# Nanobody substitutions against a helix-turn-helix protein

The surface this nanobody covers is mostly helical and rich in charge. It belongs to a helix-turn-helix protein from Pseudomonadota, and it mixes glutamates, lysines and arginines with a few nonpolar side chains, including an alanine and two phenylalanines.

Target sequence: MIRFKLRELMQEKAFREGRRIPYDEVSQATEISRTTLSKMVNQRGYNTTTDNLSRLCKFFGCSLGELAEYVEME

Starting nanobody: ELQLVESGGGLVQAGGSLTVSCAASGFTLSDYNMHWSRQAPGKERELVATIYDNGYTVYADTVKGRFTISRDNAKNTLYLQMNSLKPEDTAMYYCARYIGRRRGPYYWGQGTQVTVSG

Predicted starting complex, target first:
Amino acid sequence: MIRFKLRELMQEKAFREGRRIPYDEVSQATEISRTTLSKMVNQRGYNTTTDNLSRLCKFFGCSLGELAEYVEME
Amino acid sequence: ELQLVESGGGLVQAGGSLTVSCAASGFTLSDYNMHWSRQAPGKERELVATIYDNGYTVYADTVKGRFTISRDNAKNTLYLQMNSLKPEDTAMYYCARYIGRRRGPYYWGQGTQVTVSG
């Protein structure tokens, strides 16, 4: 299944910019709902669109591989 | 060639207002997230405001409610309106954007000095 490294990317952005990065800011800047962002953080295998992945990569300035990883199912 | 040129800095009394601007060339400003940063003598550079490409704005806590970031897409120019200025706002002010899609180095202008006395 796919795990999204959204929390890790938010923490790195906060460190780099010297400020907190709230979910509301990510939501407003990407036009992705807070509910969707929460599910991407908290639910492994959450089904989302490639458009949402593109918006997040643009927001964080990252590659897709920095945003997402494949995790073996048990 | 990609350039960012800040202007409008100067000396202002505490409690006063000042607007600084940044003329962008070589790219369409509204296609990018744009930032204002500042650096006071002996301090590290501090991000103070961001306008995202969709127009959403965010501010550092130290300036929230006093500073407003905006842009004029027809003039390809970024603005920072600074109200209720304090001596601790004294700094060199820079506009910036990321060089590429990665979160690497910024393009920076040369900056414009804002000095708040009193």

Residues are numbered sequentially along each chain, without an antibody numbering scheme. Every structure and outcome here comes from prediction, and none has been measured.

In the starting model, the nanobody's CDR2 loop lies against target residues E25, Q28, A29, E31, K58 and F59. CDR3 reaches the target's E12, R16, G61 and E66, while framework residue L47 rests on target E17. Each candidate is made from, and compared with, the best design so far, called the parent sequence.

## D53Q and Y56S

This pair of CDR2 substitutions is predicted to be strongly deleterious. In the parent sequence, D53 forms a salt bridge with target K58, and Y56 lies against target E25 and Q28. Glutamine removes the charge and serine removes the ring, and the candidate has no reliable predicted placement. Either loss could be responsible.

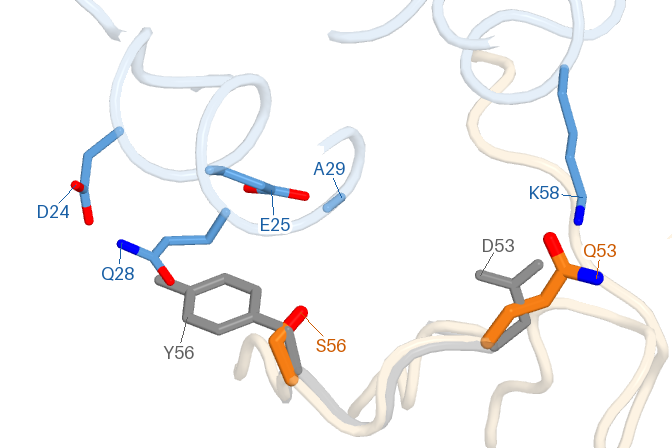
D53Q and Y56S overlaid on the parent's pose, with old side chains in gray, new ones in orange, and target residues, including E25, Q28 and K58, in blue. These views use one predicted model apiece and draw its polar contacts as dashes; the description keeps to bonds found in a majority of the models.

## Y52R

Arginine at CDR2 position 52 is far inferior by the score. The parent's tyrosine hydrogen-bonds to target E25 and fits against target E25, A29 and F59. Arginine could in principle pair with the glutamate, but no convincing complex emerges. A flexible, charged chain is probably a poor replacement for a ring beside alanine and phenylalanine.

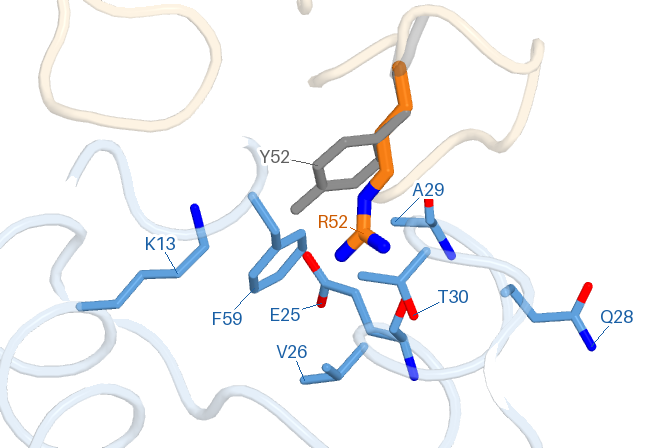
Y52R overlaid on the parent's pose, near target E25, A29 and F59.

## Y56H

Y56H is predicted to be highly deleterious. Histidine keeps an aromatic ring where tyrosine covers target E25 and Q28, yet the nanobody's position becomes uncertain. The smaller, more polar ring may cover too little of this helix.

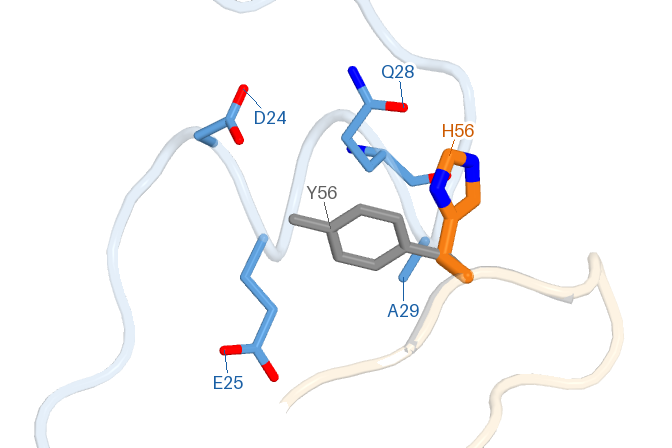
Y56H superimposed on the parent's pose, beside target E25 and Q28.

## Y52I and D53I

With isoleucine at both 52 and 53, the candidate is much inferior by the score. Neither new side chain can make the parent's polar links, from Y52 to target E25 and from D53 to target K58, and no dependable binding mode appears. Hydrophobic bulk seems insufficient, though the two effects cannot be separated.

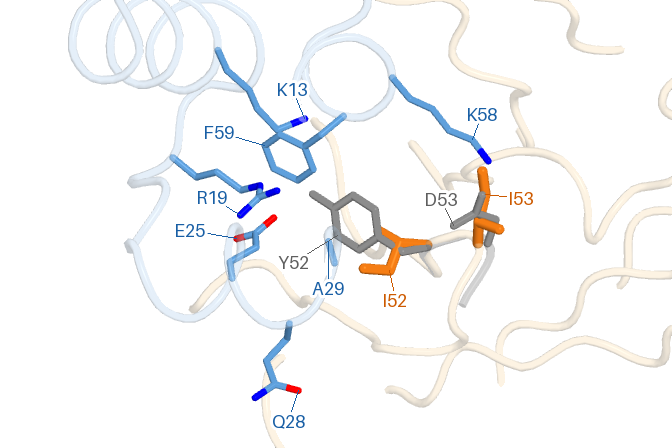
Y52I and D53I laid onto the parent's pose, with target E25, A29, K58 and F59.

## Y52F

The substitution Y52F is predicted to be severely deleterious. Phenylalanine retains the ring that meets target A29 and F59 and lacks only the hydroxyl that bonds to target E25. Even so, the nanobody cannot be placed with confidence, which suggests that the hydroxyl is an important part of this contact.

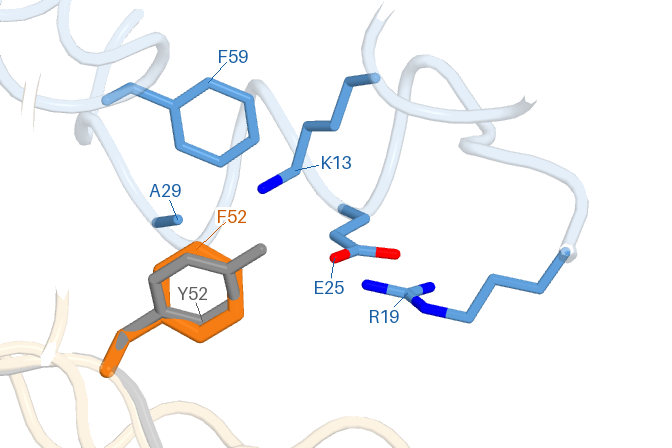
Y52F overlaid on the parent's pose, among target K13, E25, A29 and F59.

## N54F

Phenylalanine at CDR2 position 54 is inferior by the score. The parent's asparagine sits against target A29 and hydrogen-bonds to target E31 and the backbone of target Q28. A phenyl ring can make neither bond, which may be why this candidate lacks a well-defined complex.

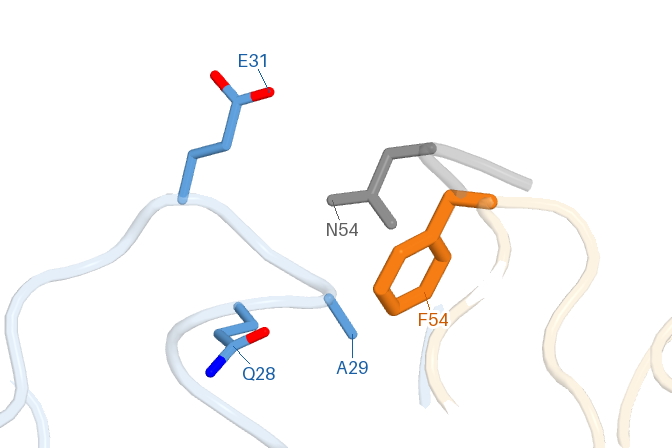
N54F beside target Q28, A29 and E31.

## Y52M and N54M

Methionines at 52 and 54 are predicted to be strongly deleterious together. Methionine can adapt to a nonpolar surface, but it cannot reproduce the parent's hydrogen bonds to target E25, Q28 and E31. The modelled placement is unreliable, plausibly reflecting losses at either or both positions.

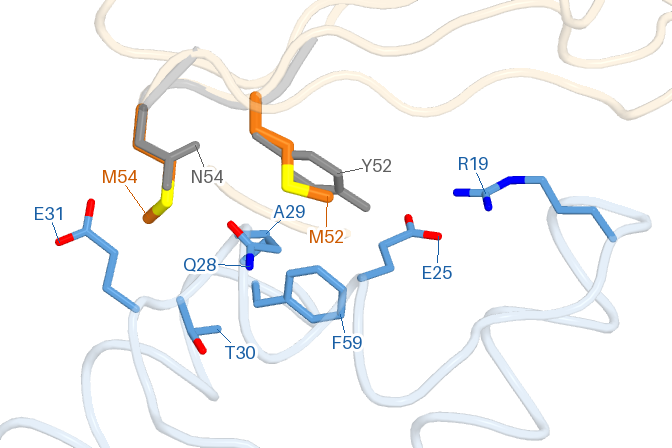
Y52M and N54M superimposed on the parent's pose, with target E25, Q28, A29, E31 and F59.

## Y56S

On its own, Y56S is far inferior by the score. Serine is probably too short to replace the tyrosine's contact with target E25 and Q28, and again no trustworthy complex results. This substitution is enough to account for a large drop like that of the D53Q and Y56S pair, leaving the effect of D53Q unknown.

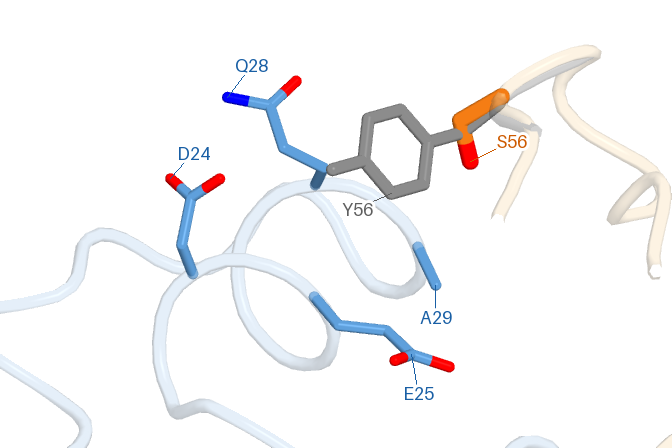
Y56S laid onto the parent's pose, near target E25 and Q28.

## Y98F

In CDR3, Y98F is predicted to be beneficial. The tyrosine hydrogen-bonds to target R16, whereas phenylalanine only grazes that residue. Losing a bond does not itself explain the gain, although a less polar ring may let the loop settle differently. The same chemical change is costly at position 52, so a hydroxyl's value appears to depend on its surroundings. This candidate replaces the starting design as the parent sequence.

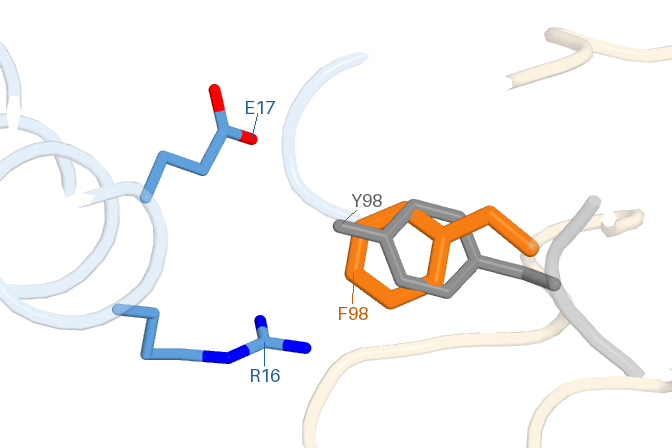
Y98F with target R16 and E17.

## N54Q and R102S

Combining N54Q in CDR2 with R102S in CDR3 is inferior by the score. In the current parent, N54 hydrogen-bonds to target E31 and to the backbones of target Q28 and A29. The longer glutamine merely brushes A29 and E31.

At position 102, arginine has only marginal contact with target E12 and E66 in this parent, while serine gains a backbone-to-backbone hydrogen bond with target G61. The lost CDR2 bonds are the likelier cause of the decline, but neither substitution is tested alone.

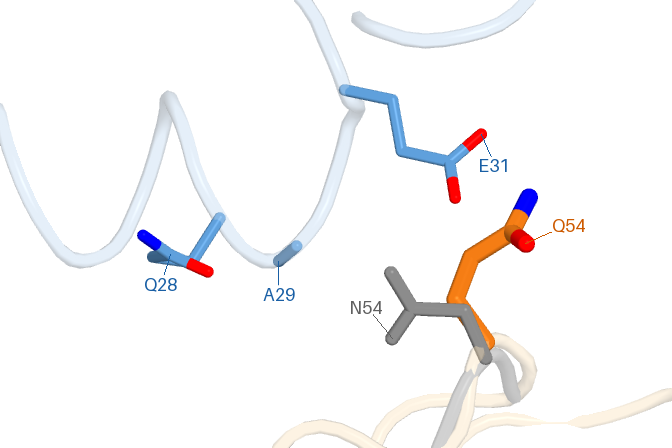
N54Q next to target Q28, A29 and E31.

## R102G

R102G is predicted to be roughly neutral. The arginine's faint contacts with target E12 and E66 give way to a faint contact with target R16. The side chain apparently contributes little here, adding to the suspicion that N54Q hurts the previous candidate. The parent sequence keeps R102.

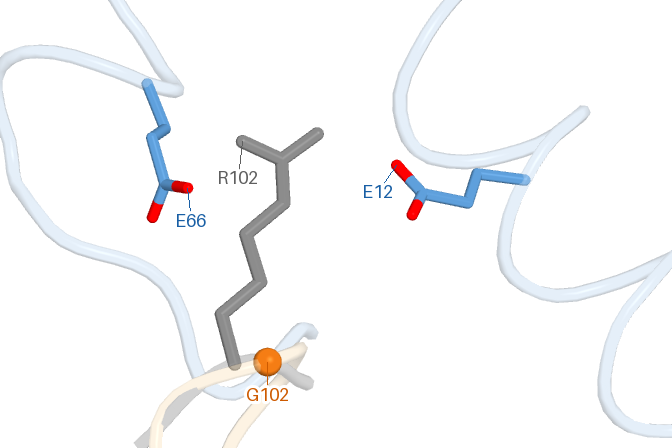
R102G with target E12 and E66.

## Y52N and Y56E

The candidate carrying Y52N and Y56E is greatly inferior by the score. Both rings that lie against target E25 are gone, and the binding mode is unresolved. Glutamate at 56 might also be repelled by E25, though the pair does not reveal each substitution's share.

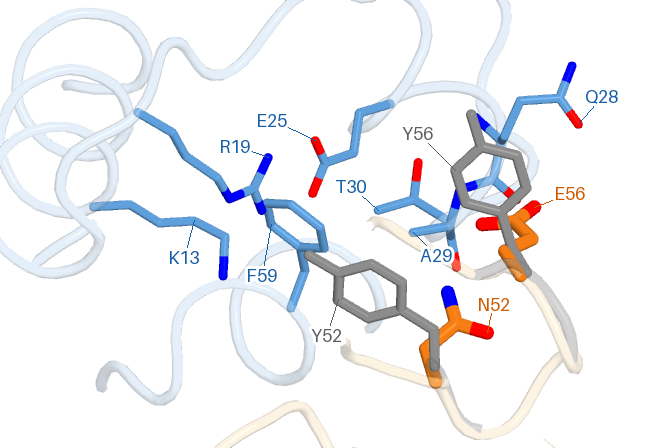
Y52N and Y56E overlaid on the parent's pose, near target E25, Q28, A29 and F59.

## Y52Q and R101H

Together, Y52Q and the CDR3 substitution R101H are predicted to be highly deleterious. In this parent, R101 forms a salt bridge with target E66 and a backbone-to-backbone hydrogen bond with target G61. Histidine is shorter and mostly uncharged, so it is unlikely to keep the bridge, while glutamine at 52 gives up the ring against target A29 and F59. Either change could explain why no credible complex is found.

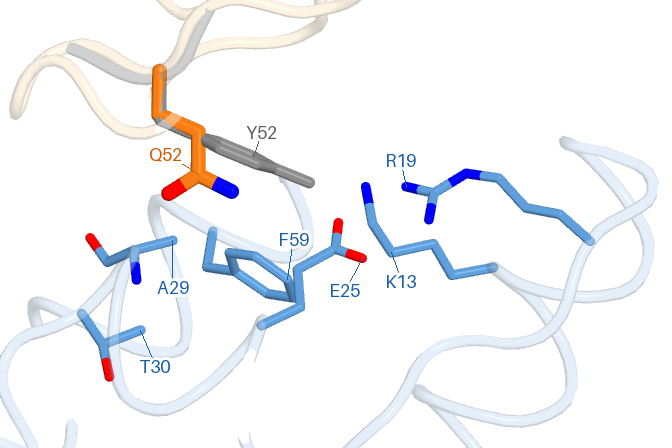
Y52Q superimposed on the parent's pose, with target E25, A29 and F59.

## N33S

Serine at CDR1 position 33 is far inferior by the score. The parent's asparagine only skims target K58 and F59, yet with serine the nanobody has no secure placement. Such light contacts do not explain so large an effect. The asparagine may help to support the neighbouring loops.

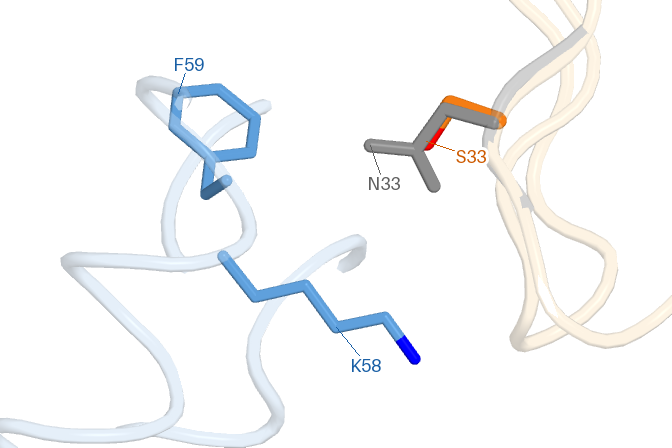
N33S laid onto the parent's pose, near target K58 and F59.

## L29V and G104P

L29V in CDR1 with G104P in CDR3 is superior by the score. Neither position holds a consistent contact with the target before or after, but the interface shifts elsewhere. The nanobody's F98 now nestles against target F60 and G61, and R101 meets target C62, while D53 loses its close packing against target K58.

Proline restricts the backbone far more than glycine and may steady CDR3, while valine may adjust the packing beneath CDR1. Neither can be credited alone, and both join Y98F in the parent sequence.

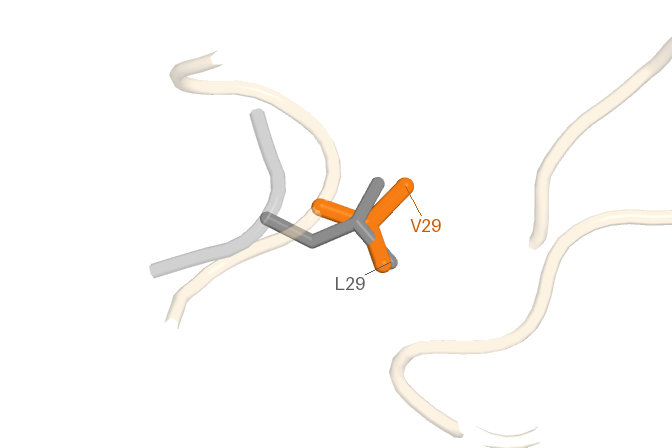
L29V, with no target residue close enough to be drawn.

## N33E

The substitution N33E is predicted to be beneficial. Where asparagine makes only glancing contact with target F59, glutamate forms a salt bridge with target K13. The nanobody's Y52 also gains a hydrogen bond to K13, and Y106 switches its hydrogen bond from target E17 to target R16. The new links to the lysine appear to outweigh the cost of placing E33 near the negatively charged E17. N33E is carried forward.

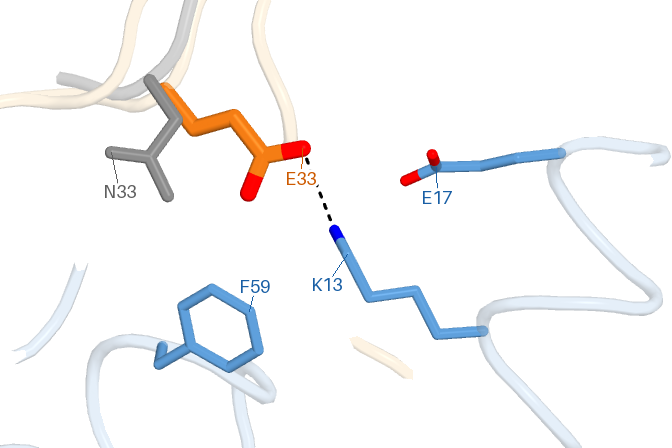
N33E with target K13, E17 and F59.

## L29V, N33E, Y98F and G104P together

The best design of the series carries these four substitutions and is far superior to the starting nanobody by the score.

Final nanobody: ELQLVESGGGLVQAGGSLTVSCAASGFTVSDYEMHWSRQAPGKERELVATIYDNGYTVYADTVKGRFTISRDNAKNTLYLQMNSLKPEDTAMYYCARFIGRRRPPYYWGQGTQVTVSG

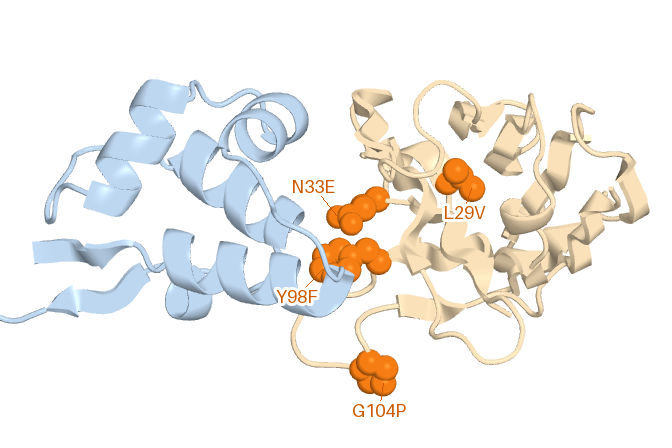
The whole final complex, with the target in pale blue, the nanobody in pale orange, and the side chains changed by L29V, N33E, Y98F and G104P as orange spheres.

## What this target wants from a binder

In CDR2, the predictions favor tyrosines at 52 and 56. Y52 supplies a ring against target A29 and F59 and a hydroxyl for target E25 and K13, while Y56 covers target E25 and Q28. Position 54 suits asparagine, whose short amide bonds to the target's backbone and E31. D53 pairs with target K58, though its importance is never tested alone.

In CDR1, the predictions favor glutamate at 33, within reach of target K13. In CDR3, they favor phenylalanine at 98, against target R16, F60 and G61. The final model also uses the long, positive R101 to bridge target E12 and E66, whereas the side chain at 102 looks dispensable where tested. The nanobody's V29 and P104 are favored as a pair, probably through loop shape.

The changes to avoid, on these predictions, are replacing either of the tyrosines at 52 and 56, even with another aromatic such as F52 or H56, putting a larger side chain at 54, and shrinking position 33 to serine.